Student: The target is a DUF2442 domain-containing protein, with this sequence: MDSYDVGSIMTNSIPIDPDIQQQIDNARHQEEVLEKREPRAKRAWFNPVDNTIEIELKTGVRASFPIHLLQGLQGATSEQLADVEISPSGYGLHWKSLDADLAVPALMSQIFGSRAWMAELERTGQLIKEEV

The starting antibody Fv is: VH: EVQLVESGGGLVQPGGSLRLSCAASGFTFSDYNMSWVRQAPGKGLEWVSVIYINGKTYYADSVKGRFTISRHNSKNTLYLQMNSLRAEDTAVYYCARVDYALDVWGQGTTVTVSS VL: DIVMTQSPSFLSASVGDRVTITCRASQGIYNVLAWYQQKPGKAPKLLIYAANILQSGVPSRFSGSGSGTEFTLTISSLQPEDFATYYCQQDFSTDSLTFGQGTKLEIK

The two are predicted to dock like this:
Amino acid sequence: MDSYDVGSIMTNSIPIDPDIQQQIDNARHQEEVLEKREPRAKRAWFNPVDNTIEIELKTGVRASFPIHLLQGLQGATSEQLADVEISPSGYGLHWKSLDADLAVPALMSQIFGSRAWMAELERTGQLIKEEV
Amino acid sequence: EVQLVESGGGLVQPGGSLRLSCAASGFTFSDYNMSWVRQAPGKGLEWVSVIYINGKTYYADSVKGRFTISRHNSKNTLYLQMNSLRAEDTAVYYCARVDYALDVWGQGTTVTVSS
Amino acid sequence: DIVMTQSPSFLSASVGDRVTITCRASQGIYNVLAWYQQKPGKAPKLLIYAANILQSGVPSRFSGSGSGTEFTLTISSLQPEDFATYYCQQDFSTDSLTFGQGTKLEIK
């Protein structure tokens, strides 16, 4: 037996109100558009108070990434971390003084470096927030 | 309607100067990186310069030190100051908006550098 | 700089044909590749960004594929209005936006 589907019930018994149908169609269209849009940065900066890299996406969504998760940024000074640049379309974050690069779509999928780096974070338990 | 309109092209002698303008409308100009791209007669597209929303600028090696990109956000205008012009700078110059790629282009303005 | 190399430089095809244009990057650029169409006397027009995403208003006969260093633009059924020159372009690096040399497509 398949999962419950409200649309199937309505199709079998009761015609959908045209206004409600239009709302459903609009939501599906917006979902399709959003699913096709890869995240890209508009701005990026270092937050020394929280020790995070902050990004603002072109959509206005903001995300914060703790430095200790991000491959290539360990042991960096605040001045080095603050010297982050983004590519013209917002795909990449680049720290020239550290020779470090991160991809914004990868960060938004919680991939903070190479496969080896991610495996090391898992082995050392760094993907689980520690209790104080 | 999102629109970019270039102006300021013309005939200039080698060693001369020109300033190109690009008027933007239909979008929040200060939210986008902006670029100049040129095309010499019968040739392909060549990137010239980019200016970021934070004011950082970058240039193709062929124009570095001679060209200056700038923007005036309250006037919705992008500029390209071209100094020490050479015959090889002869081209149609396009301004373009940078989004996921160069998604909006102007119609271009023609610069001819000739004796 | 990342060098973008297109092939072929010139292509002649008939209406209804399937056409493929290839672009090669001199180093990996992930999916950060765009395709542009330029008709004679007109500004370029964005067709595809992020290697395979159609720009709004572009006909579905256009498609893109590839990642890393090898990319393709495909027109599934060539139309008379597709007579144009096509360019690929990368913006992976912070300080450049390099184009391929272009592919001129003529329609018989």

Tutor: Every structure and outcome here is a prediction, and none rests on a binding measurement.

Student: Numbering sequentially along each chain, what do VH V98->I and VL I53->K do?

Tutor: This variant is superior by the score and becomes the incumbent, the design to beat. VH V98 touches target P88, while the longer isoleucine also reaches S89. VL K53 has no steady contact, where isoleucine grazed target K36. Elsewhere, VL F92 meets target H94, and VL T94 hydrogen-bonds to target E85. Fuller packing may help, but both substitutions arrive together.

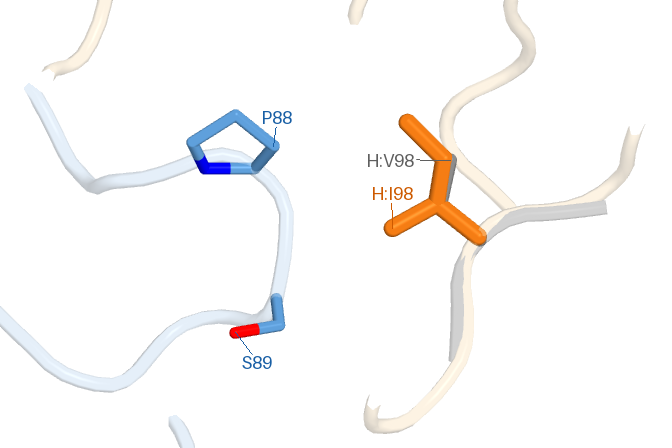
VH V98->I is shown beside target P88 and S89, with the old side chain gray, the new one orange and target residues blue. Only one of the repeated predictions is pictured each time, with dashes for its possible hydrogen bonds; a bond that most other predictions lack is treated as absent in the text.

Student: What about VH N33->A with VH Y52->S?

Tutor: The pair is far inferior by the score. Alanine touches target P88 but loses asparagine's hydrogen bond to its backbone. Serine gives up tyrosine's bond to the target I86 backbone and its packing along I86, S87 and P88. Neighbors pick up contacts, apparently without compensating.

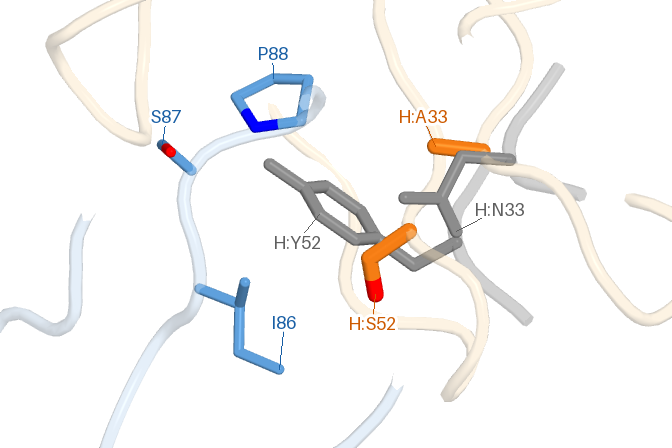
VH N33->A and Y52->S appear with target I86, S87 and P88.

Student: And VH D31->N with VL L97->V?

Tutor: By the score, that is inferior. Neutral asparagine loses the salt bridge and packing with target K42, and the shorter valine only brushes target P88, where leucine rested against it. Either loss could matter.

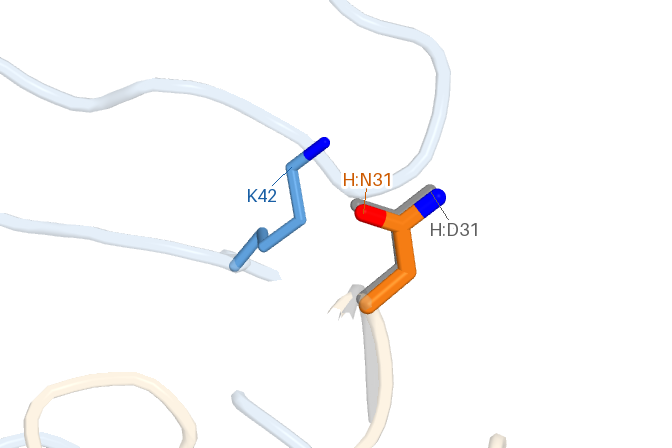
VH D31->N is drawn with target K42.

Student: How does VH Y100->W fare?

Tutor: It is far inferior by the score. Tyrosine hydrogen-bonds to the target backbone at K36 and E38 and lies against E38 and R40. Tryptophan keeps the E38 bond and R40 contact and reaches K58, but loses the K36 bond and E38 packing. This suggests the site suits tyrosine's shape and hydroxyl more than a larger ring.

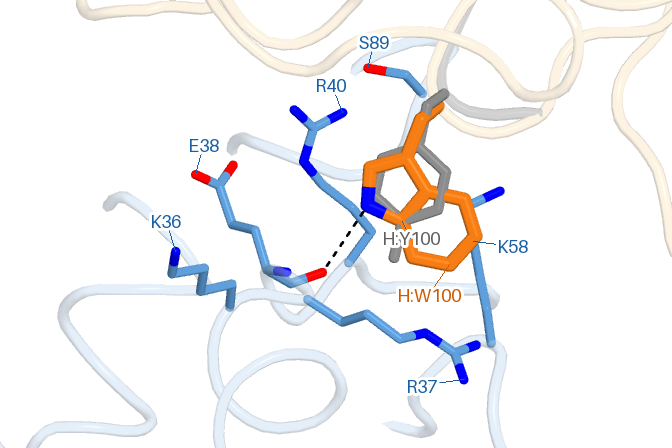
VH Y100->W sits among target K36, E38, R40 and K58.

Student: What happens with VL N31->R and VL L97->I?

Tutor: The variant is about level by the score, so the incumbent stays. Arginine forms a salt bridge with target E38, which asparagine only grazed, and isoleucine keeps leucine's contact with target P88. Meanwhile VH D31 loses its bridge to target K42, so gain and loss may cancel.

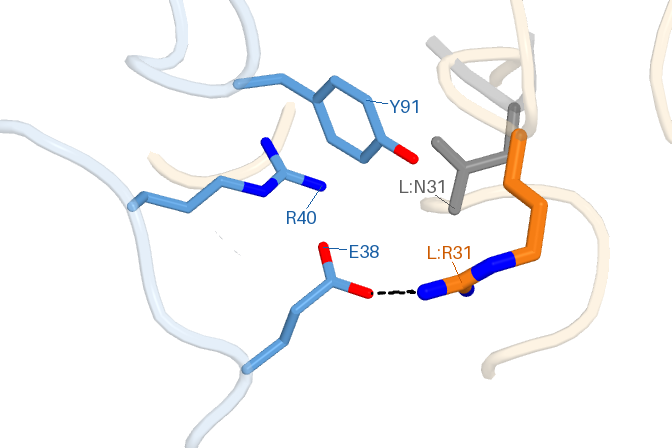
VL N31->R is shown with target E38, R40 and Y91.

Student: And VH Y52->L alone?

Tutor: Leucine is inferior by the score. It retains target P88 but loses the packing on I86 and S87 and the I86 backbone bond. The bridge from VH D31 to target K42 also goes. A hydrophobic side chain alone seems insufficient where tyrosine supplies both a broad ring and a hydroxyl.

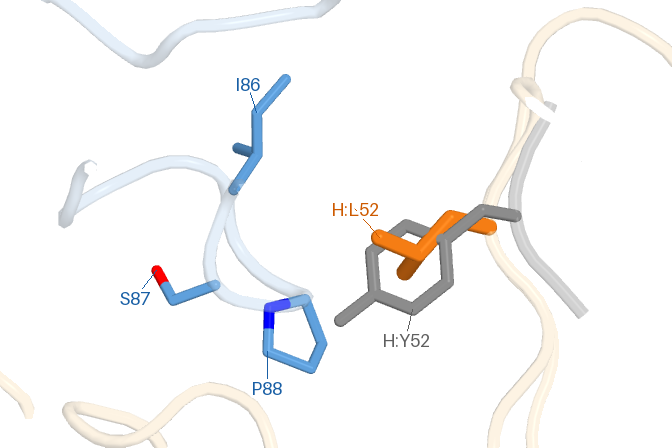
VH Y52->L appears beside target I86, S87 and P88.

Student: What comes of VH I53->L with VH D99->R?

Tutor: That variant ranks far inferior by the score. Leucine keeps target K42 but loses R43. Arginine gives up aspartate's salt bridge to target K58 and scarcely reaches R40 and S89, while VH Y100 loses its bond to the target E38 backbone. Putting a positive charge near basic residues is a plausible cause, though it is not isolated.

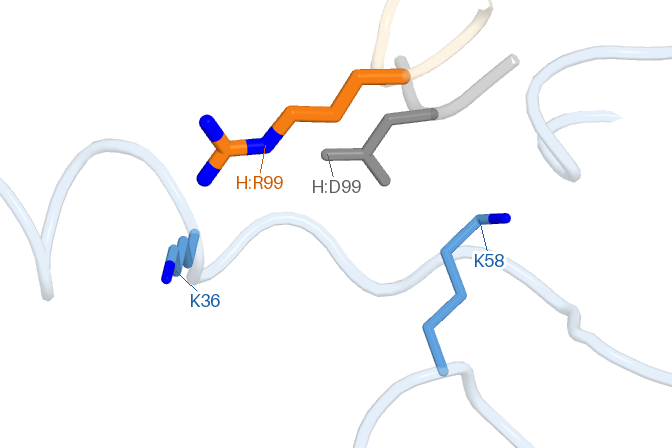
VH D99->R is drawn with target K36 and K58.

Student: How about VL N31->D and VL D91->S?

Tutor: Together they are far inferior by the score. The new aspartate turns a glancing contact with target E38 into a close approach of like charges. Serine still touches target P88 but loses VL D91's hydrogen bonds to the backbone and side chain of target S89, with which VH I98 also loses contact. Repulsion and lost bonds may both contribute.

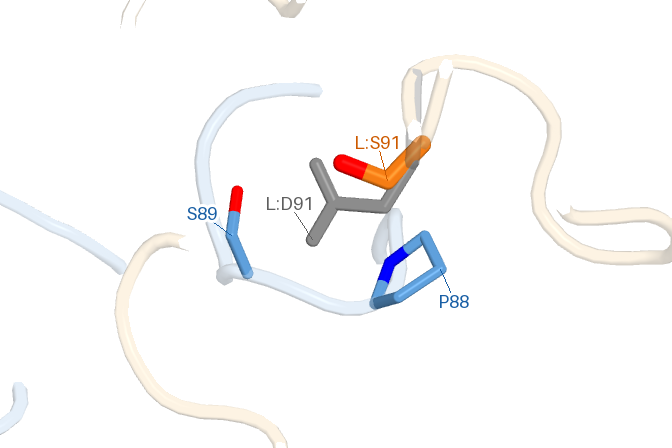
VL D91->S is shown beside target P88 and S89.

Student: What do VH D31->Y and VL L97->Y give?

Tutor: A variant far inferior by the score. VH Y31 has no stable contact to replace the salt bridge with target K42. VL Y97 touches target P88 as leucine did, and VL F92 gains target D101. The lost bridge may contribute, but these contacts do not fully explain so large a drop.

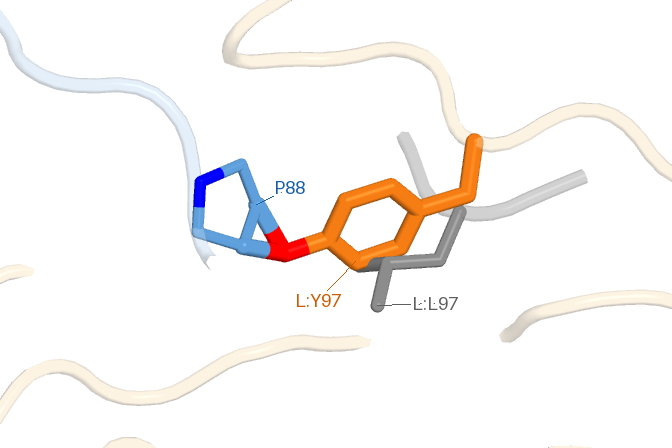
VL L97->Y appears with target P88.

Student: And VH Y100->K with VL D91->S?

Tutor: By the score, this is far inferior. The original residues hydrogen-bond to target K36, E38 and S89, but the variant cannot be placed reliably on the target, so its new contacts are unknown.

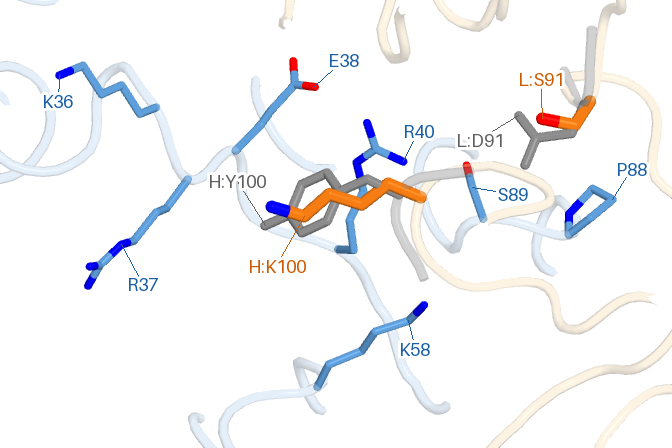
VH Y100->K and VL D91->S are shown with target K36, E38, R40, P88 and S89.

Student: What about VH I98->V with VL D95->K?

Tutor: The result is inferior by the score. Returning to valine keeps target P88 but gives up S89. VL D95 forms a salt bridge with target K96, whereas lysine puts a like charge beside it. Packing, charge or both could be responsible.

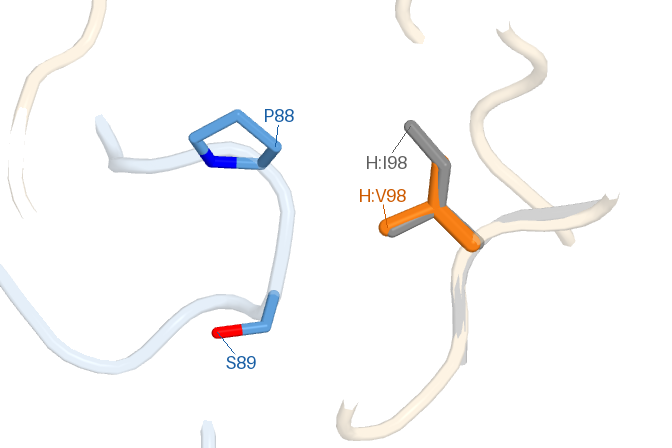
VH I98->V is drawn beside target P88 and S89.

Student: How do VH Y52->V and VH I53->T fare?

Tutor: They are far inferior by the score. No trustworthy arrangement of the complex emerges. The smaller side chains may fail to cover target I86 through P88, K42 and R43 as the originals do, but that is only inference.

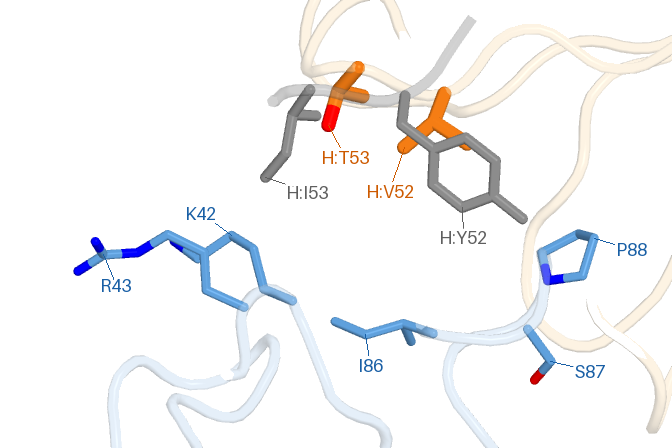
VH Y52->V and I53->T appear with target K42, R43, I86, S87 and P88.

Student: And VH N33->L with VL T94->H?

Tutor: This pair is also far inferior by the score. Leucine touches target P88 but cannot supply asparagine's bond to its backbone. Histidine keeps target H94 but loses threonine's bond and packing with target E85. Some contacts with target S89 and the bridge to target K96 disappear too, so the cost may be spread widely.

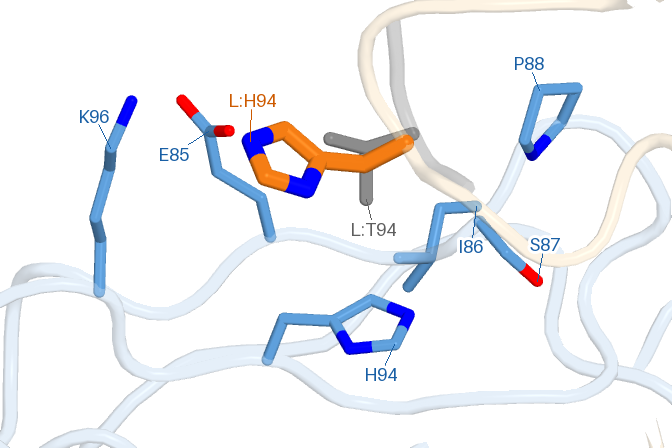
VL T94->H is shown with target E85, H94 and K96.

Student: What does VL T94->P do?

Tutor: Proline is superior by the score and joins the incumbent. It keeps the packing against target E85 and H94, although the E85 hydrogen bond and VL D95's bridge to target K96 are lost. The contacts do not explain the gain; proline may hold the loop in a suitable shape.

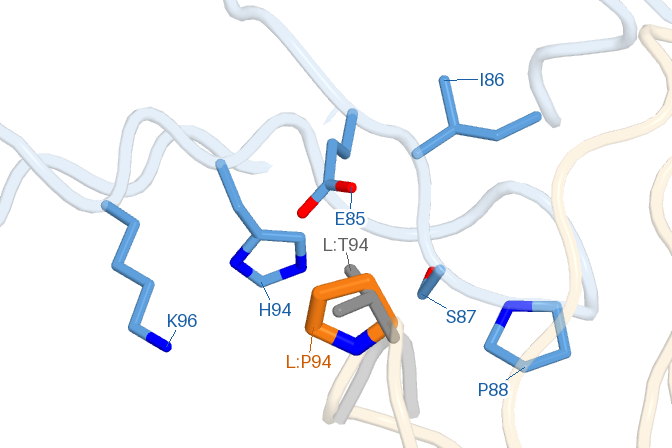
VL T94->P appears with target E85, H94 and K96.

Student: What about VL F92->Y with VL L97->I?

Tutor: The variant is superior by the score, and both substitutions carry forward. Tyrosine keeps phenylalanine's backbone hydrogen bond and packing with target H94 but loses target Y91 and D101. Isoleucine, like leucine, touches target P88, and VL N31 gains a hydrogen bond to target E38. A small shift in fit may help, but neither substitution can be credited alone.

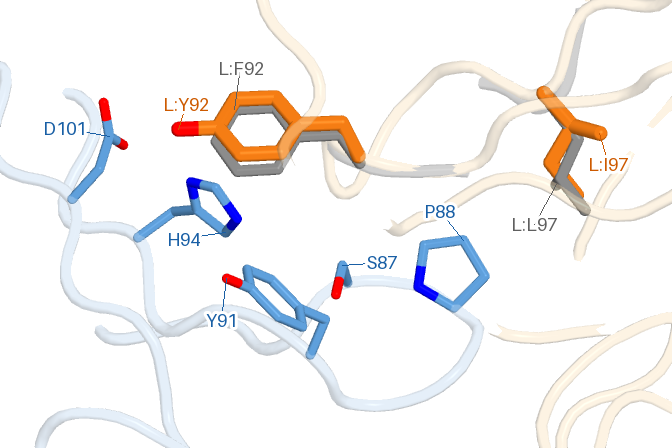
VL F92->Y and L97->I are drawn with target P88, Y91, H94 and D101.

Student: And VH N33->H with VL P94->T?

Tutor: Against the incumbent, that is far inferior by the score. Histidine trades the hydrogen bond to the target P88 backbone for packing, and VH I98 loses target S89. Threonine keeps proline's contacts with target E85, I86 and H94, yet undoes a favorable substitution, so both changes may cost something.

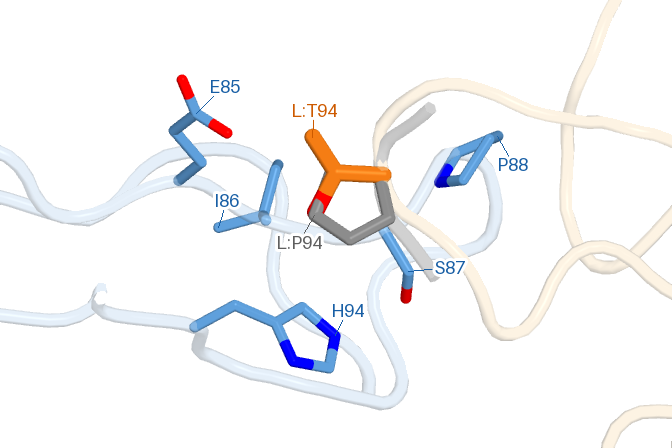
VL P94->T is shown with target E85, I86 and H94.

Student: Which design is best overall?

Tutor: The incumbent carrying VH V98->I and VL I53->K, F92->Y, T94->P and L97->I. It is far superior to the start by the score, with a confidently predicted interface in which VL K53 now hydrogen-bonds to the target E35 backbone. Its sequence is: VH: EVQLVESGGGLVQPGGSLRLSCAASGFTFSDYNMSWVRQAPGKGLEWVSVIYINGKTYYADSVKGRFTISRHNSKNTLYLQMNSLRAEDTAVYYCARIDYALDVWGQGTTVTVSS VL: DIVMTQSPSFLSASVGDRVTITCRASQGIYNVLAWYQQKPGKAPKLLIYAANKLQSGVPSRFSGSGSGTEFTLTISSLQPEDFATYYCQQDYSPDSITFGQGTKLEIK

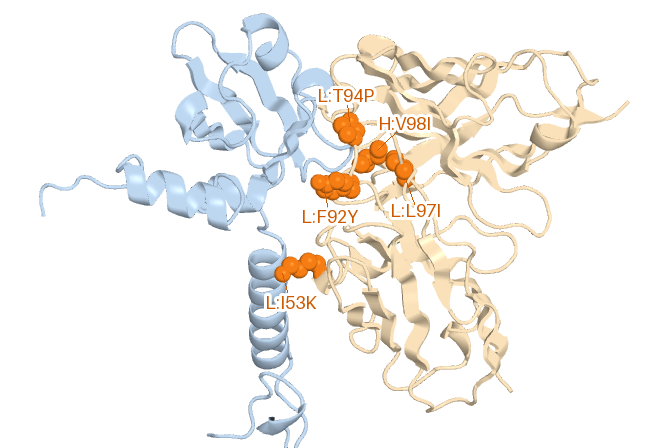
The whole complex shows the target in pale blue and the binder in pale orange, with side chains that differ from the start as orange spheres.

Student: What does this target want from a binder?

Tutor: The predictions favor surrounding the target loop from E85 to S89 with packing and hydrogen bonds. VH Y52, VH N33 and VL D91 bond to its backbone, isoleucines at VH 98 and VL 97 lie against target P88, and VH K56 and Y58 engage target E85. Proline suits VL 94, with an aromatic at VL 92 against target H94.

They also favor tyrosine at VH 100, against target E38 and R40, and aspartates at VH 31 and 99, facing target K42 and K58. VH I53 adds hydrophobic packing on target K42 and R43.

The clearest things to avoid are leucine at VH 52 and tryptophan at VH 100, each tested alone. Paired substitutions argue, less directly, against replacing VH N33 or VL D91, removing those VH aspartates, or placing like charges beside target E38 or K96.